# Side-chain changes in a minibinder against an EthD domain-containing protein

The starting design is a 91-residue minibinder that rests its second and third helices against an EthD domain-containing protein from Gammaproteobacteria. All structures and binding effects described here are computed predictions, not measurements.

Starting design: GFYEVLYRFEYFLRILKEIVELDPGNQRAQSMYLNKNSSYREYVRAYKRAEEEGDEEAKRRVRMLERKIREAGDLIEKAEELLEEARRRNQ

Target: MARYSMLVLSRPVAGQDEAYNDWYQNTHLQQIVSLPGFVSAQRFKLRVNMRGENAYPYAAIYEIDTDDVDAAFAALEKASSDGSLIMAPAFDTETVYASIYEPLGEPVCESSAESEQGDDGG

Computed backbone of the complex, before any changes:
Amino acid sequence: MARYSMLVLSRPVAGQDEAYNDWYQNTHLQQIVSLPGFVSAQRFKLRVNMRGENAYPYAAIYEIDTDDVDAAFAALEKASSDGSLIMAPAFDTETVYASIYEPLGEPVCESSAESEQGDDGG
Amino acid sequence: GFYEVLYRFEYFLRILKEIVELDPGNQRAQSMYLNKNSSYREYVRAYKRAEEEGDEEAKRRVRMLERKIREAGDLIEKAEELLEEARRRNQ
Repeated sequence: MARYSMLVLSRPVAGQDEAYNDWYQNTHLQQIVSLPGFVSAQRFKLRVNMRGENAYPYAAIYEIDTDDVDAAFAALEKASSDGSLIMAPAFDTETVYASIYEPLGEPVCESSAESEQGDDGG
Repeated sequence: GFYEVLYRFEYFLRILKEIVELDPGNQRAQSMYLNKNSSYREYVRAYKRAEEEGDEEAKRRVRMLERKIREAGDLIEKAEELLEEARRRNQ
């Protein structure tokens, strides 16, 4: 089993914020996490734009735990294609960013950033 | 080629759009339409980048989208059946 993160950056169609947020929170997240390999989802609202222009107002981060990420992606694509995932007209598909990332190492925490200068050379 | 793939996208979208117009409460048909319309628009944009700029990522996306629409025969047939049913209910 390996873990991956799917990052989705998106925005509502202009003037349709309530429909977008209601659909996303109450329908979309649960349907995706019901797919094979998906284990959790959390949505985020932009709090601070640190750099750049045209920041996305919303993000969703999904955790995927699977032996086969290509199969998990294929299941998501199939459900999108055949209408099993309910989509909202309020979701702006023209500007969405969605990608699956693999980790490059363990999370670095404040305590894990401390020096481990132990000598193993015996 | 490109125009044959465009025709297949446009055909599928015409079917889905008519189903949604005849049966606005059909969330599955609406979701399929939104998905295929997004794919169609992406295909047109990616094709232009692949041809005009030689963009390798765009070339990969073009191939992927062409494969998907070529493999959508079962979905297109199902959509044709749904359209016929929707038309009968409105006659």

Helix 2 of the binder follows the end of a target helix and the loop beyond it. Binder Asn35, Lys36 and Met32 meet target Ser80, Ser81 and Asp82, respectively, and binder Arg28 forms a salt bridge with that aspartate. Binder Gln27, Gln30, Ser31 and Leu34 cover the target loop from Ile86 to Pro89, while binder Arg41 and Arg45 pair with target Glu94. From helix 3, Lys68 pairs with target Glu77, and Leu75 lies against target Ser81 and Asp82.

Each mutant is made from, and compared with, the reference: the best design so far, initially the starting one. All changes are in the binder.

## 1. Gln30Asp, Ser31Gly and Leu34Met

Changing glutamine 30 to aspartate, serine 31 to glycine and leucine 34 to methionine is expected to hurt badly. In the reference, all three lie on the target loop: Gln30 against Pro89, Ser31 against Ile86 and Met87, and Leu34 across Met87, Ala88 and Pro89. The mutant cannot be placed reliably on the target, and this comparison alone cannot say which change is responsible. None is kept.

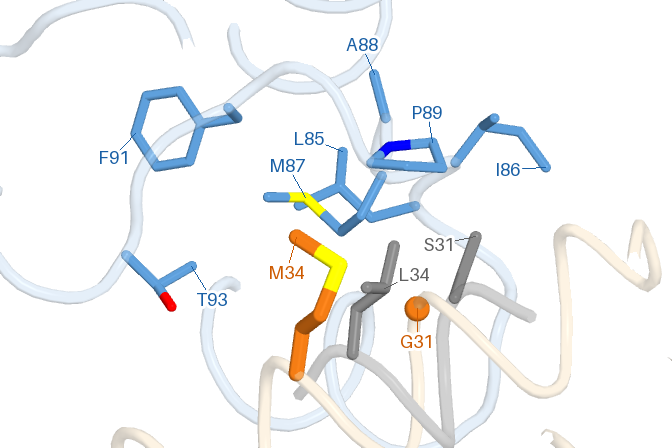
Leucine 34 to methionine and serine 31 to glycine near target Ile86, Met87 and Pro89, with old side chains gray, new ones orange and target residues blue. Only one of the repeated predictions is pictured each time, with dashes for its possible hydrogen bonds; the description keeps to bonds found in a majority of the models.

## 2. Arg28Tyr, Lys36Leu and Ser38Asp

Together, arginine 28 to tyrosine, lysine 36 to leucine and serine 38 to aspartate are expected to hurt severely. The reference uses Arg28 for a salt bridge and a backbone hydrogen bond with target Asp82, and Lys36 for a hydrogen bond with target Ser81, while Ser38 only grazes target Thr93. No dependable pose emerges for the mutant. Removing two positive charges and adding a negative one may suit this acidic surface poorly. The reference stands.

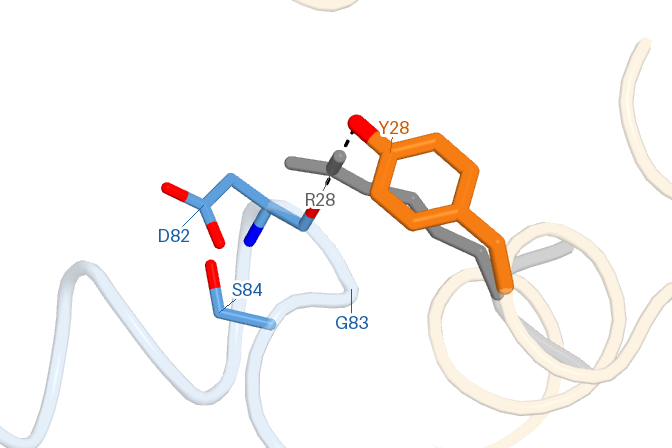
Arginine 28 to tyrosine, beside target Asp82, Gly83 and Ser84.

## 3. Ser31Gly

On its own, serine 31 to glycine is expected to hurt greatly. Binder Ser31 nestles against target Ile86 and Met87 and hydrogen-bonds to the Met87 backbone; without it, the binder's position becomes uncertain. Glycine has no hydroxyl and tends to loosen helices, and either could matter. This change could by itself account for the result of mutant 1, and it is dropped.

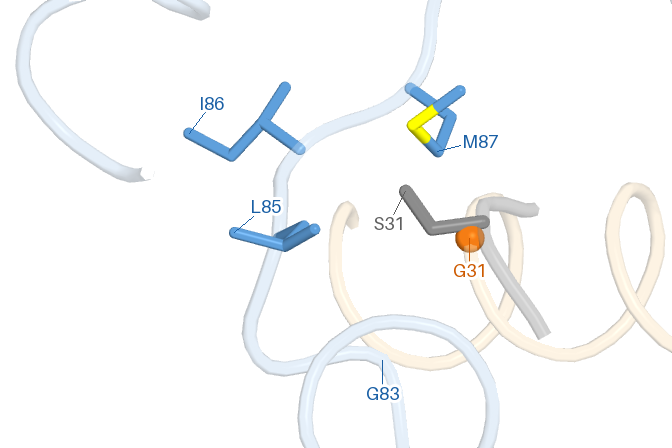
Serine 31 to glycine, with target Gly83, Leu85, Ile86 and Met87.

## 4. Leu34Tyr

The change of leucine 34 to tyrosine is expected to hurt by a wide margin. Leucine supplies a nonpolar surface for target Met87, Ala88 and Pro89, whereas the tyrosine mutant has no trustworthy placement. A rigid ring with a polar tip may be too bulky for this stretch of loop. The starting design remains the reference.

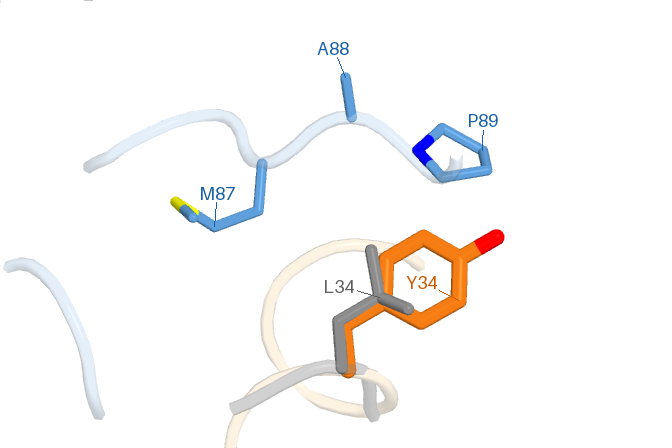
Leucine 34 to tyrosine, facing target Met87, Ala88 and Pro89.

## 5. Leu34Met

On its own, leucine 34 to methionine is expected to help. Methionine touches the same target residues as leucine, Met87, Ala88 and Pro89, so no new partner explains the gain. Its unbranched, flexible chain may fit the loop more comfortably. The result also suggests that this change is not the source of the damage in mutant 1. Met34 is carried forward in the new reference.

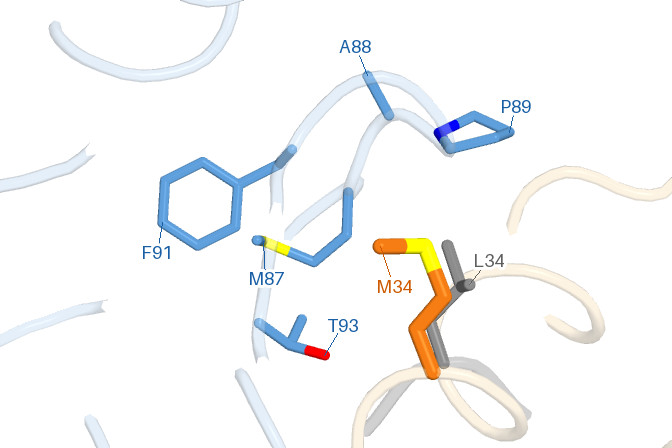
Leucine 34 to methionine, among target Met87, Ala88, Pro89, Phe91 and Thr93.

## 6. Arg28Lys, Lys36Ile and Lys68Leu

Combining arginine 28 to lysine, lysine 36 to isoleucine and lysine 68 to leucine is expected to hurt. The new side chains still touch target Gly83, Ser81 and Glu77, respectively, but the hydrogen bonds to the target's Asp82 backbone and Ser81 disappear, as does the salt bridge to Glu77. Binder Arg45 also loses its pairing with target Glu94.

In exchange, binder Asn35 gains a hydrogen bond to the backbone of target Ser80, and binder Met64 reaches target Phe73. These gains apparently do not offset the lost polar interactions, though no single change can be blamed. The mutant is set aside.

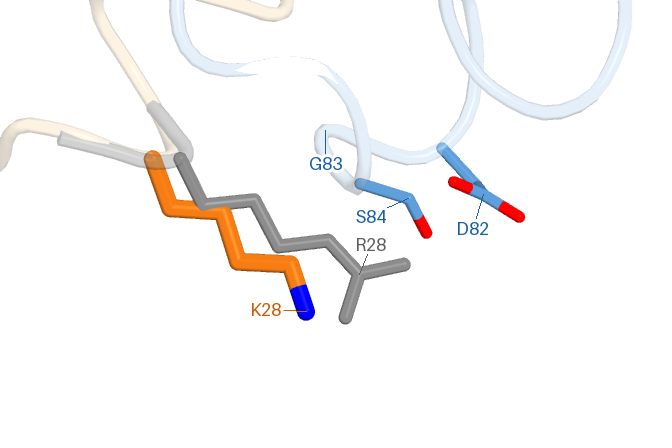
Arginine 28 to lysine, next to target Asp82, Gly83 and Ser84.

## 7. Arg28Glu

Switching arginine 28 to glutamate is expected to hurt sharply. In the current reference, the arginine lies against target Gly83 and hydrogen-bonds to the backbone of target Asp82. The mutant yields no reliable complex. Glutamate cannot donate that hydrogen bond, and its negative charge is probably unwelcome beside an aspartate. Arg28 stays.

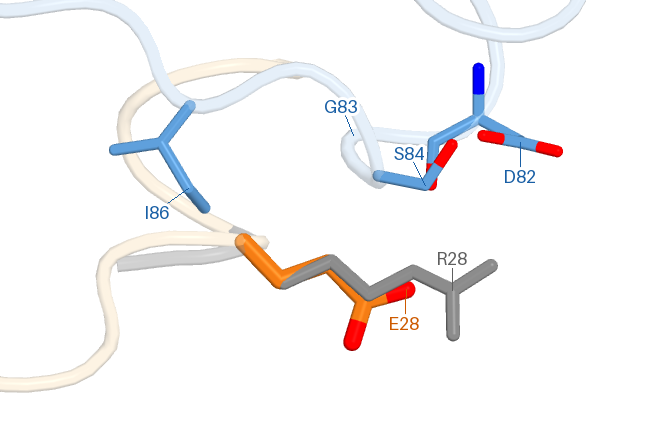
Arginine 28 to glutamate, overlaid on the reference pose near target Asp82, Gly83, Ser84 and Ile86.

## 8. Met64Phe

The change of methionine 64 to phenylalanine is expected to help. Met64, on binder helix 3, has no consistent contact with the target, while phenylalanine settles against target Phe73 and Glu77. The broad ring plausibly extends the interface along the target helix by covering nonpolar surface. The gain comes even though binder Lys68 loses its salt bridge to target Glu77. The reference now carries Met34 and Phe64.

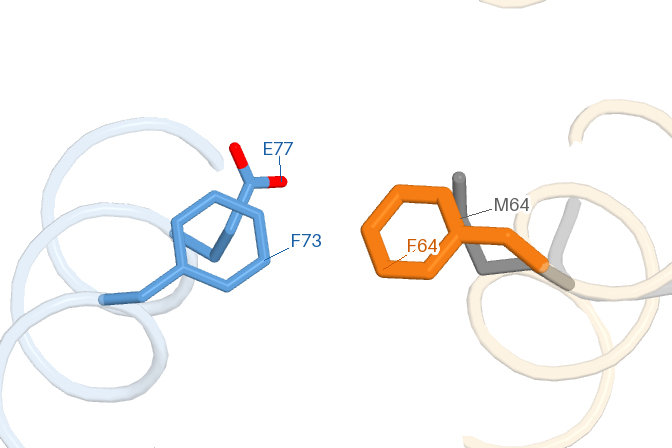
Methionine 64 to phenylalanine, opposite target Phe73 and Glu77.

## 9. Met34Ile, Asn35His and Lys36Trp

Together, methionine 34 to isoleucine, asparagine 35 to histidine and lysine 36 to tryptophan are expected to help. Ile34 keeps the contacts with target Met87, Ala88 and Pro89. His35 covers target Ser80 and Ser81, where asparagine reaches only Ser80. Trp36 lies against target Ser81 and hydrogen-bonds to its backbone, replacing the lysine's bond to that residue.

Elsewhere, binder Ser38 meets target Thr93 and binder Lys68 regains its salt bridge with target Glu77, while binder Gln27 leaves target Ile86. The two new rings may cover the end of the target helix more fully while still offering polar groups, but the credit belongs to the set. All three changes join Phe64 in the reference.

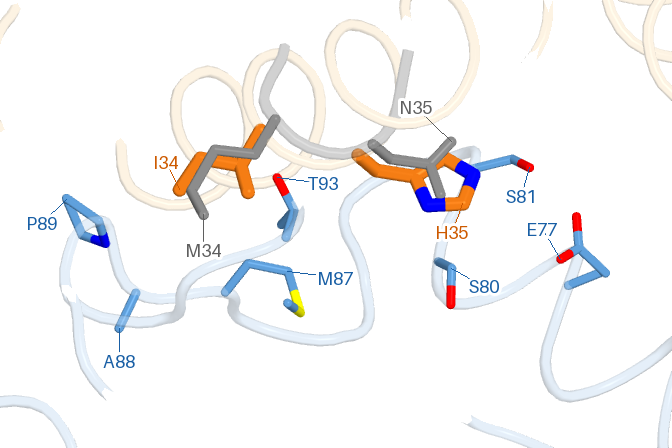
Methionine 34 to isoleucine and asparagine 35 to histidine, with target Ser80, Ser81, Met87, Ala88 and Pro89.

## 10. Ser31Met

Changing serine 31 to methionine is expected to hurt heavily. The serine sits close enough to the target loop to hydrogen-bond to the Met87 backbone, and the mutant has no convincing pose. Methionine lacks the hydroxyl and probably needs more room than this site offers. The reference is unchanged.

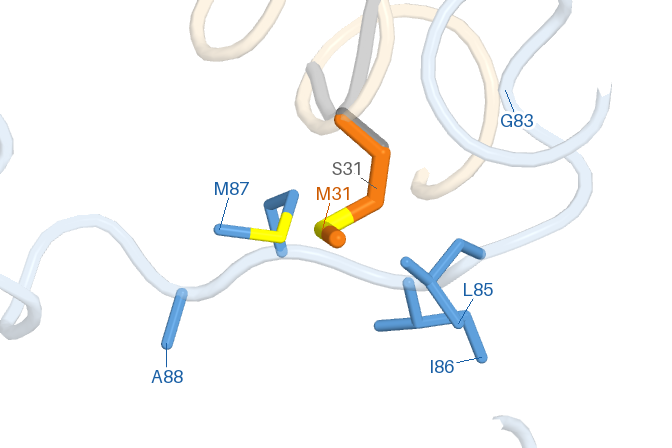
Serine 31 to methionine, superimposed on the reference pose beside target Gly83 and Leu85 through Ala88.

## 11. Ser31Ala

Serine 31 to alanine is expected to hurt. Alanine touches target Gly83 and Met87 but gives up the contact with target Ile86 and the hydrogen bond to the Met87 backbone. Binder Ile34 also slips off target Ala88. Since alanine is serine without the hydroxyl, that group appears to matter. Its small size and preference for helices may explain why the setback is milder than with glycine or methionine. Ser31 is retained.

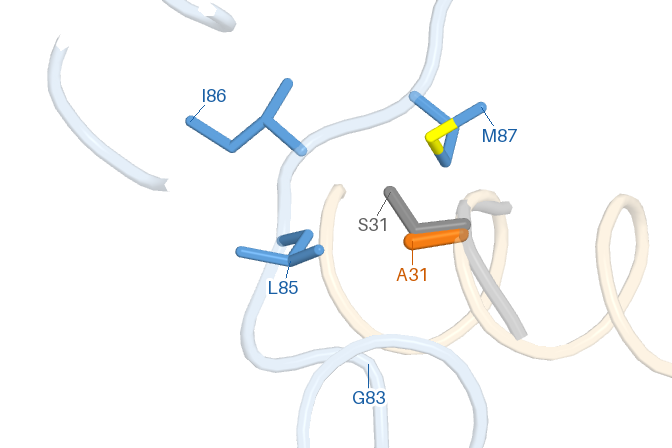
Serine 31 to alanine, near target Gly83, Leu85, Ile86 and Met87.

## 12. Arg28Gln, Met32Gly and Ile34Leu

This mutant takes arginine 28 to glutamine, methionine 32 to glycine and isoleucine 34 to leucine, a combination expected to hurt. Gln28 preserves the arginine's contacts with target Gly83 and the Asp82 backbone, and Leu34 has the same loop partners as isoleucine. Gly32, however, loses the methionine's contact with target Asp82 and only brushes target Gly83, which binder Ser31 now also touches.

The missing side chain at position 32 is the most visible loss, although the lost charge at 28 or the altered shape at 34 could contribute. None of the three is adopted.

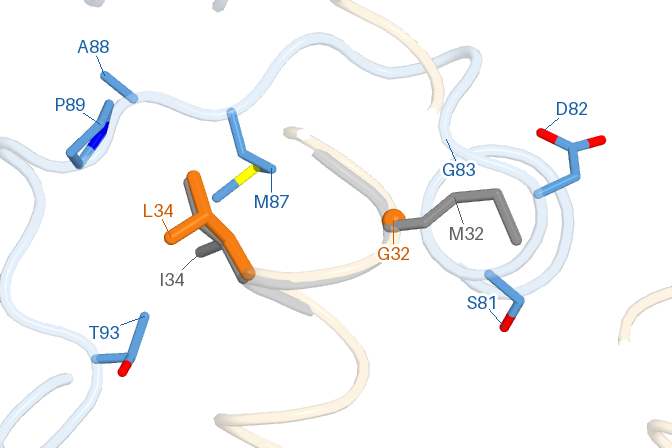
Isoleucine 34 to leucine and methionine 32 to glycine, with target Ser81 through Gly83 and Met87 through Pro89.

## 13. Met32Tyr

Taking methionine 32 to tyrosine is expected to hurt a great deal. Both side chains rest against target Asp82, and the mutant even adds contacts, from binder Gln27 to target Ile86 and from binder Ser31 to target Gly83. The contacts do not explain this result. A stiff ring may fit less well than a flexible chain here, and the reference keeps Met32.

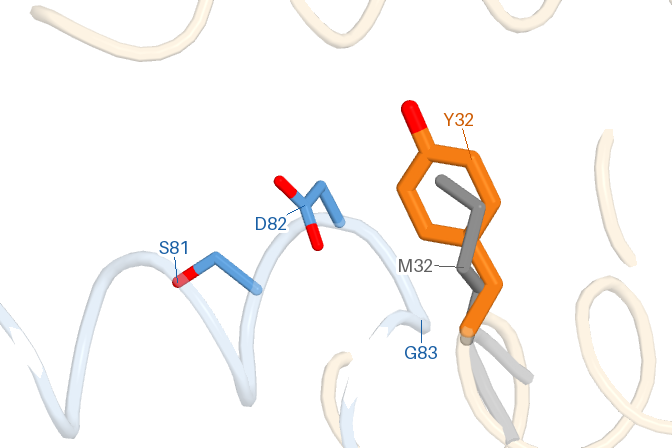
Methionine 32 to tyrosine, alongside target Ser81, Asp82 and Gly83.

## 14. Trp36Leu, Arg45Tyr and Phe64Leu

Made together, tryptophan 36 to leucine, arginine 45 to tyrosine and phenylalanine 64 to leucine are expected to hurt severely. In the reference, these residues hold three separate parts of the target: Ser81, Glu94, and the patch formed by Phe73 and Glu77. The mutant's position cannot be predicted with confidence. Losing a hydrogen bond donor, a positive charge and an aromatic contact at once may be too much, but their shares cannot be separated. The reference stands.

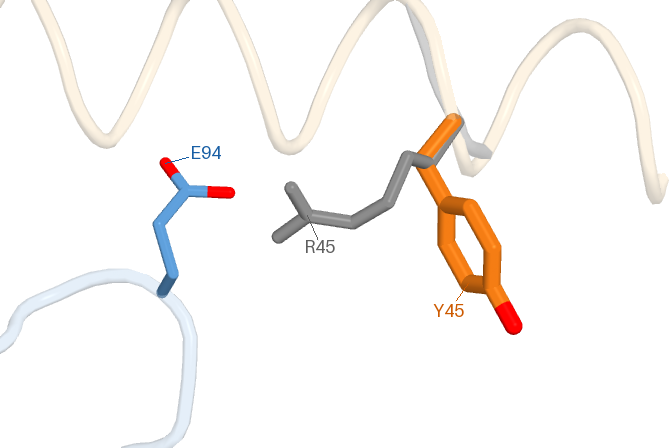
Arginine 45 to tyrosine, placed on the reference pose next to target Glu94.

## 15. Arg28His, Ser31Leu and His35Ser

The set of arginine 28 to histidine, serine 31 to leucine and histidine 35 to serine is expected to hurt badly. It replaces the side chains that hydrogen-bond to the target backbone at Asp82 and Met87, and shrinks the one covering target Ser80 and Ser81. There is no reliable pose from which to read new contacts. Crowding at binder position 31 would agree with mutant 10, though it is not isolated here. All three changes are discarded.

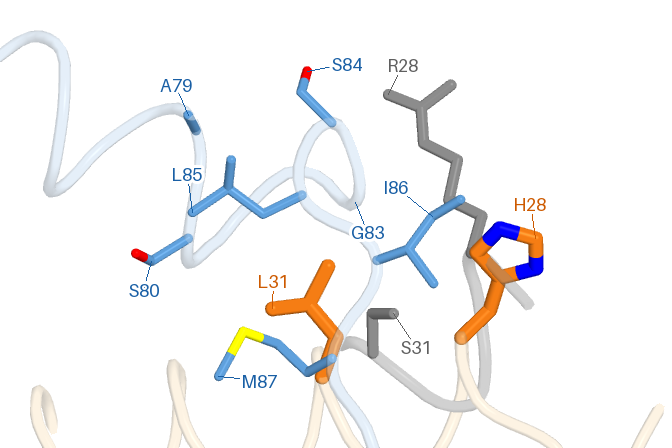
Serine 31 to leucine and arginine 28 to histidine, near target Ser80 and Gly83 through Met87.

## 16. Lys68Arg

Lysine 68 to arginine is expected to make little difference. Arginine keeps the salt bridge with target Glu77, also lies against that residue, and adds a hydrogen bond to target Ser81. Binder His35 gains hydrogen bonds to target Glu77 and Ser80. These additions bring no clear predicted benefit, perhaps because lysine already supplies the useful charge. The reference keeps Lys68.

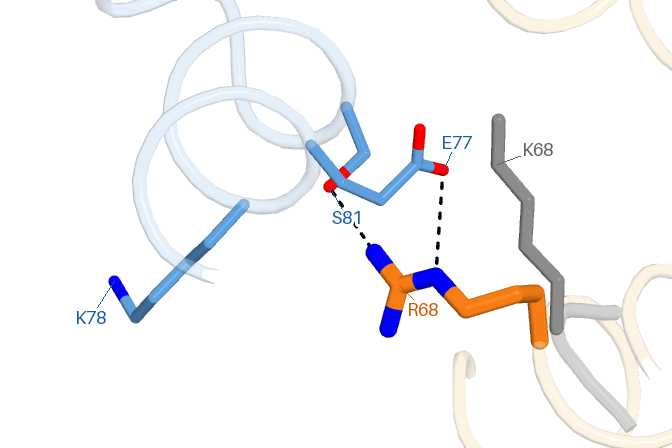
Lysine 68 to arginine, with target Glu77, Lys78 and Ser81.

## 17. Arg41Lys

Changing arginine 41 to lysine is expected neither to help nor to hurt appreciably. Either side chain forms a salt bridge with target Glu94, which suggests that the exact shape of the positive group matters little here. Arg41 remains in the reference.

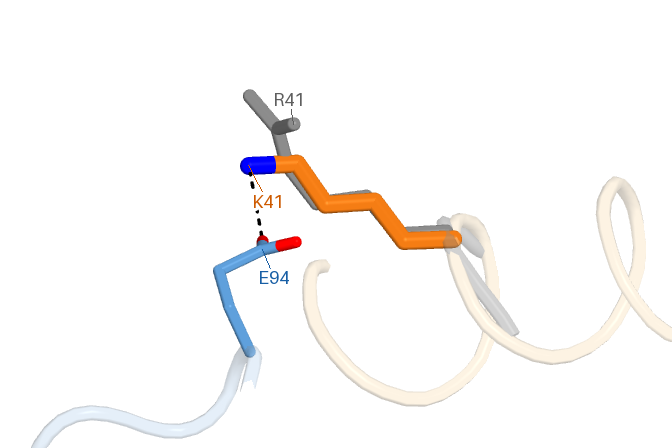
Arginine 41 to lysine, facing target Glu94.

## 18. Leu75Met

With leucine 75 to methionine, binding is expected to stay about the same. Both residues reach from binder helix 3 to target Ser81 and Asp82. Binder His35 picks up hydrogen bonds to target Glu77 and Ser80, and binder Lys68 adds close contact with target Glu77, again without a clear advantage. The site seems to accept either medium-sized nonpolar chain, and Leu75 is kept.

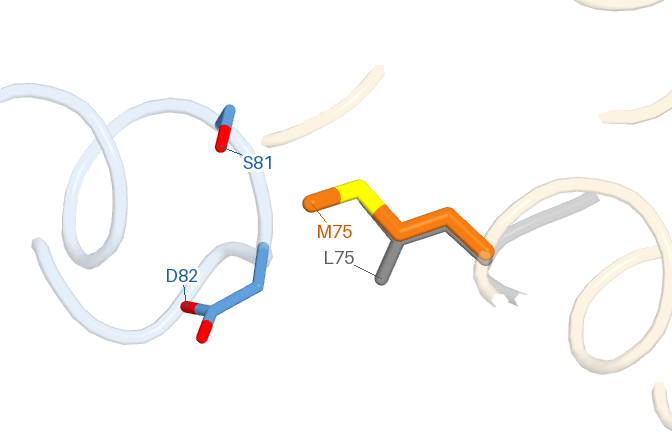
Leucine 75 to methionine, beside target Ser81 and Asp82.

## The final design

The best design overall is mutant 9, which differs from the start by leucine 34 to isoleucine, asparagine 35 to histidine, lysine 36 to tryptophan and methionine 64 to phenylalanine. It is predicted to be a far better binder than the starting design, and its interface is modelled with confidence.

Final design: GFYEVLYRFEYFLRILKEIVELDPGNQRAQSMYIHWNSSYREYVRAYKRAEEEGDEEAKRRVRFLERKIREAGDLIEKAEELLEEARRRNQ

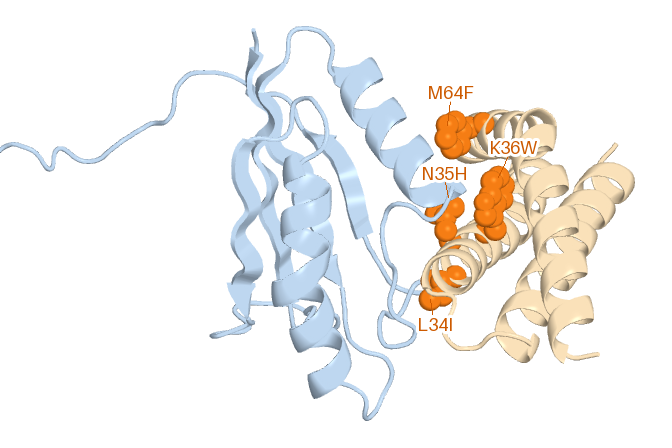
The whole final complex, with the target pale blue, the binder pale orange and the side chains that differ from the start as orange spheres.

## What this target wants from a binder

The predictions favor a helix whose side chains hydrogen-bond to the target's backbone: binder Arg28 to Asp82, Ser31 to Met87 and Trp36 to Ser81. Position 31 appears to need both small size and a hydroxyl, since alanine is expected to hurt, and glycine and methionine much more so. At position 28, the predictions favor a long hydrogen bond donor and strongly disfavor glutamate.

Around these bonds, the favored side chains fit the shape of the target. Binder position 34 suits a nonpolar, nonaromatic chain against target Met87 through Pro89: methionine, or isoleucine in the company of His35 and Trp36, whose rings cover target Ser80 and Ser81. Position 32 suits methionine, and tyrosine is best avoided at both 32 and 34. An aromatic ring is favored instead at position 64, where phenylalanine reaches target Phe73 and Glu77. Leucine and methionine serve about equally at 75.

The predictions also favor keeping positive charges at binder positions 41 and 45, opposite target Glu94, and at 68, opposite target Glu77. Lysine and arginine are roughly interchangeable at 41 and 68. Trading several polar partners for nonpolar ones at once is expected to hurt, and extra contacts alone do not ensure better predicted binding.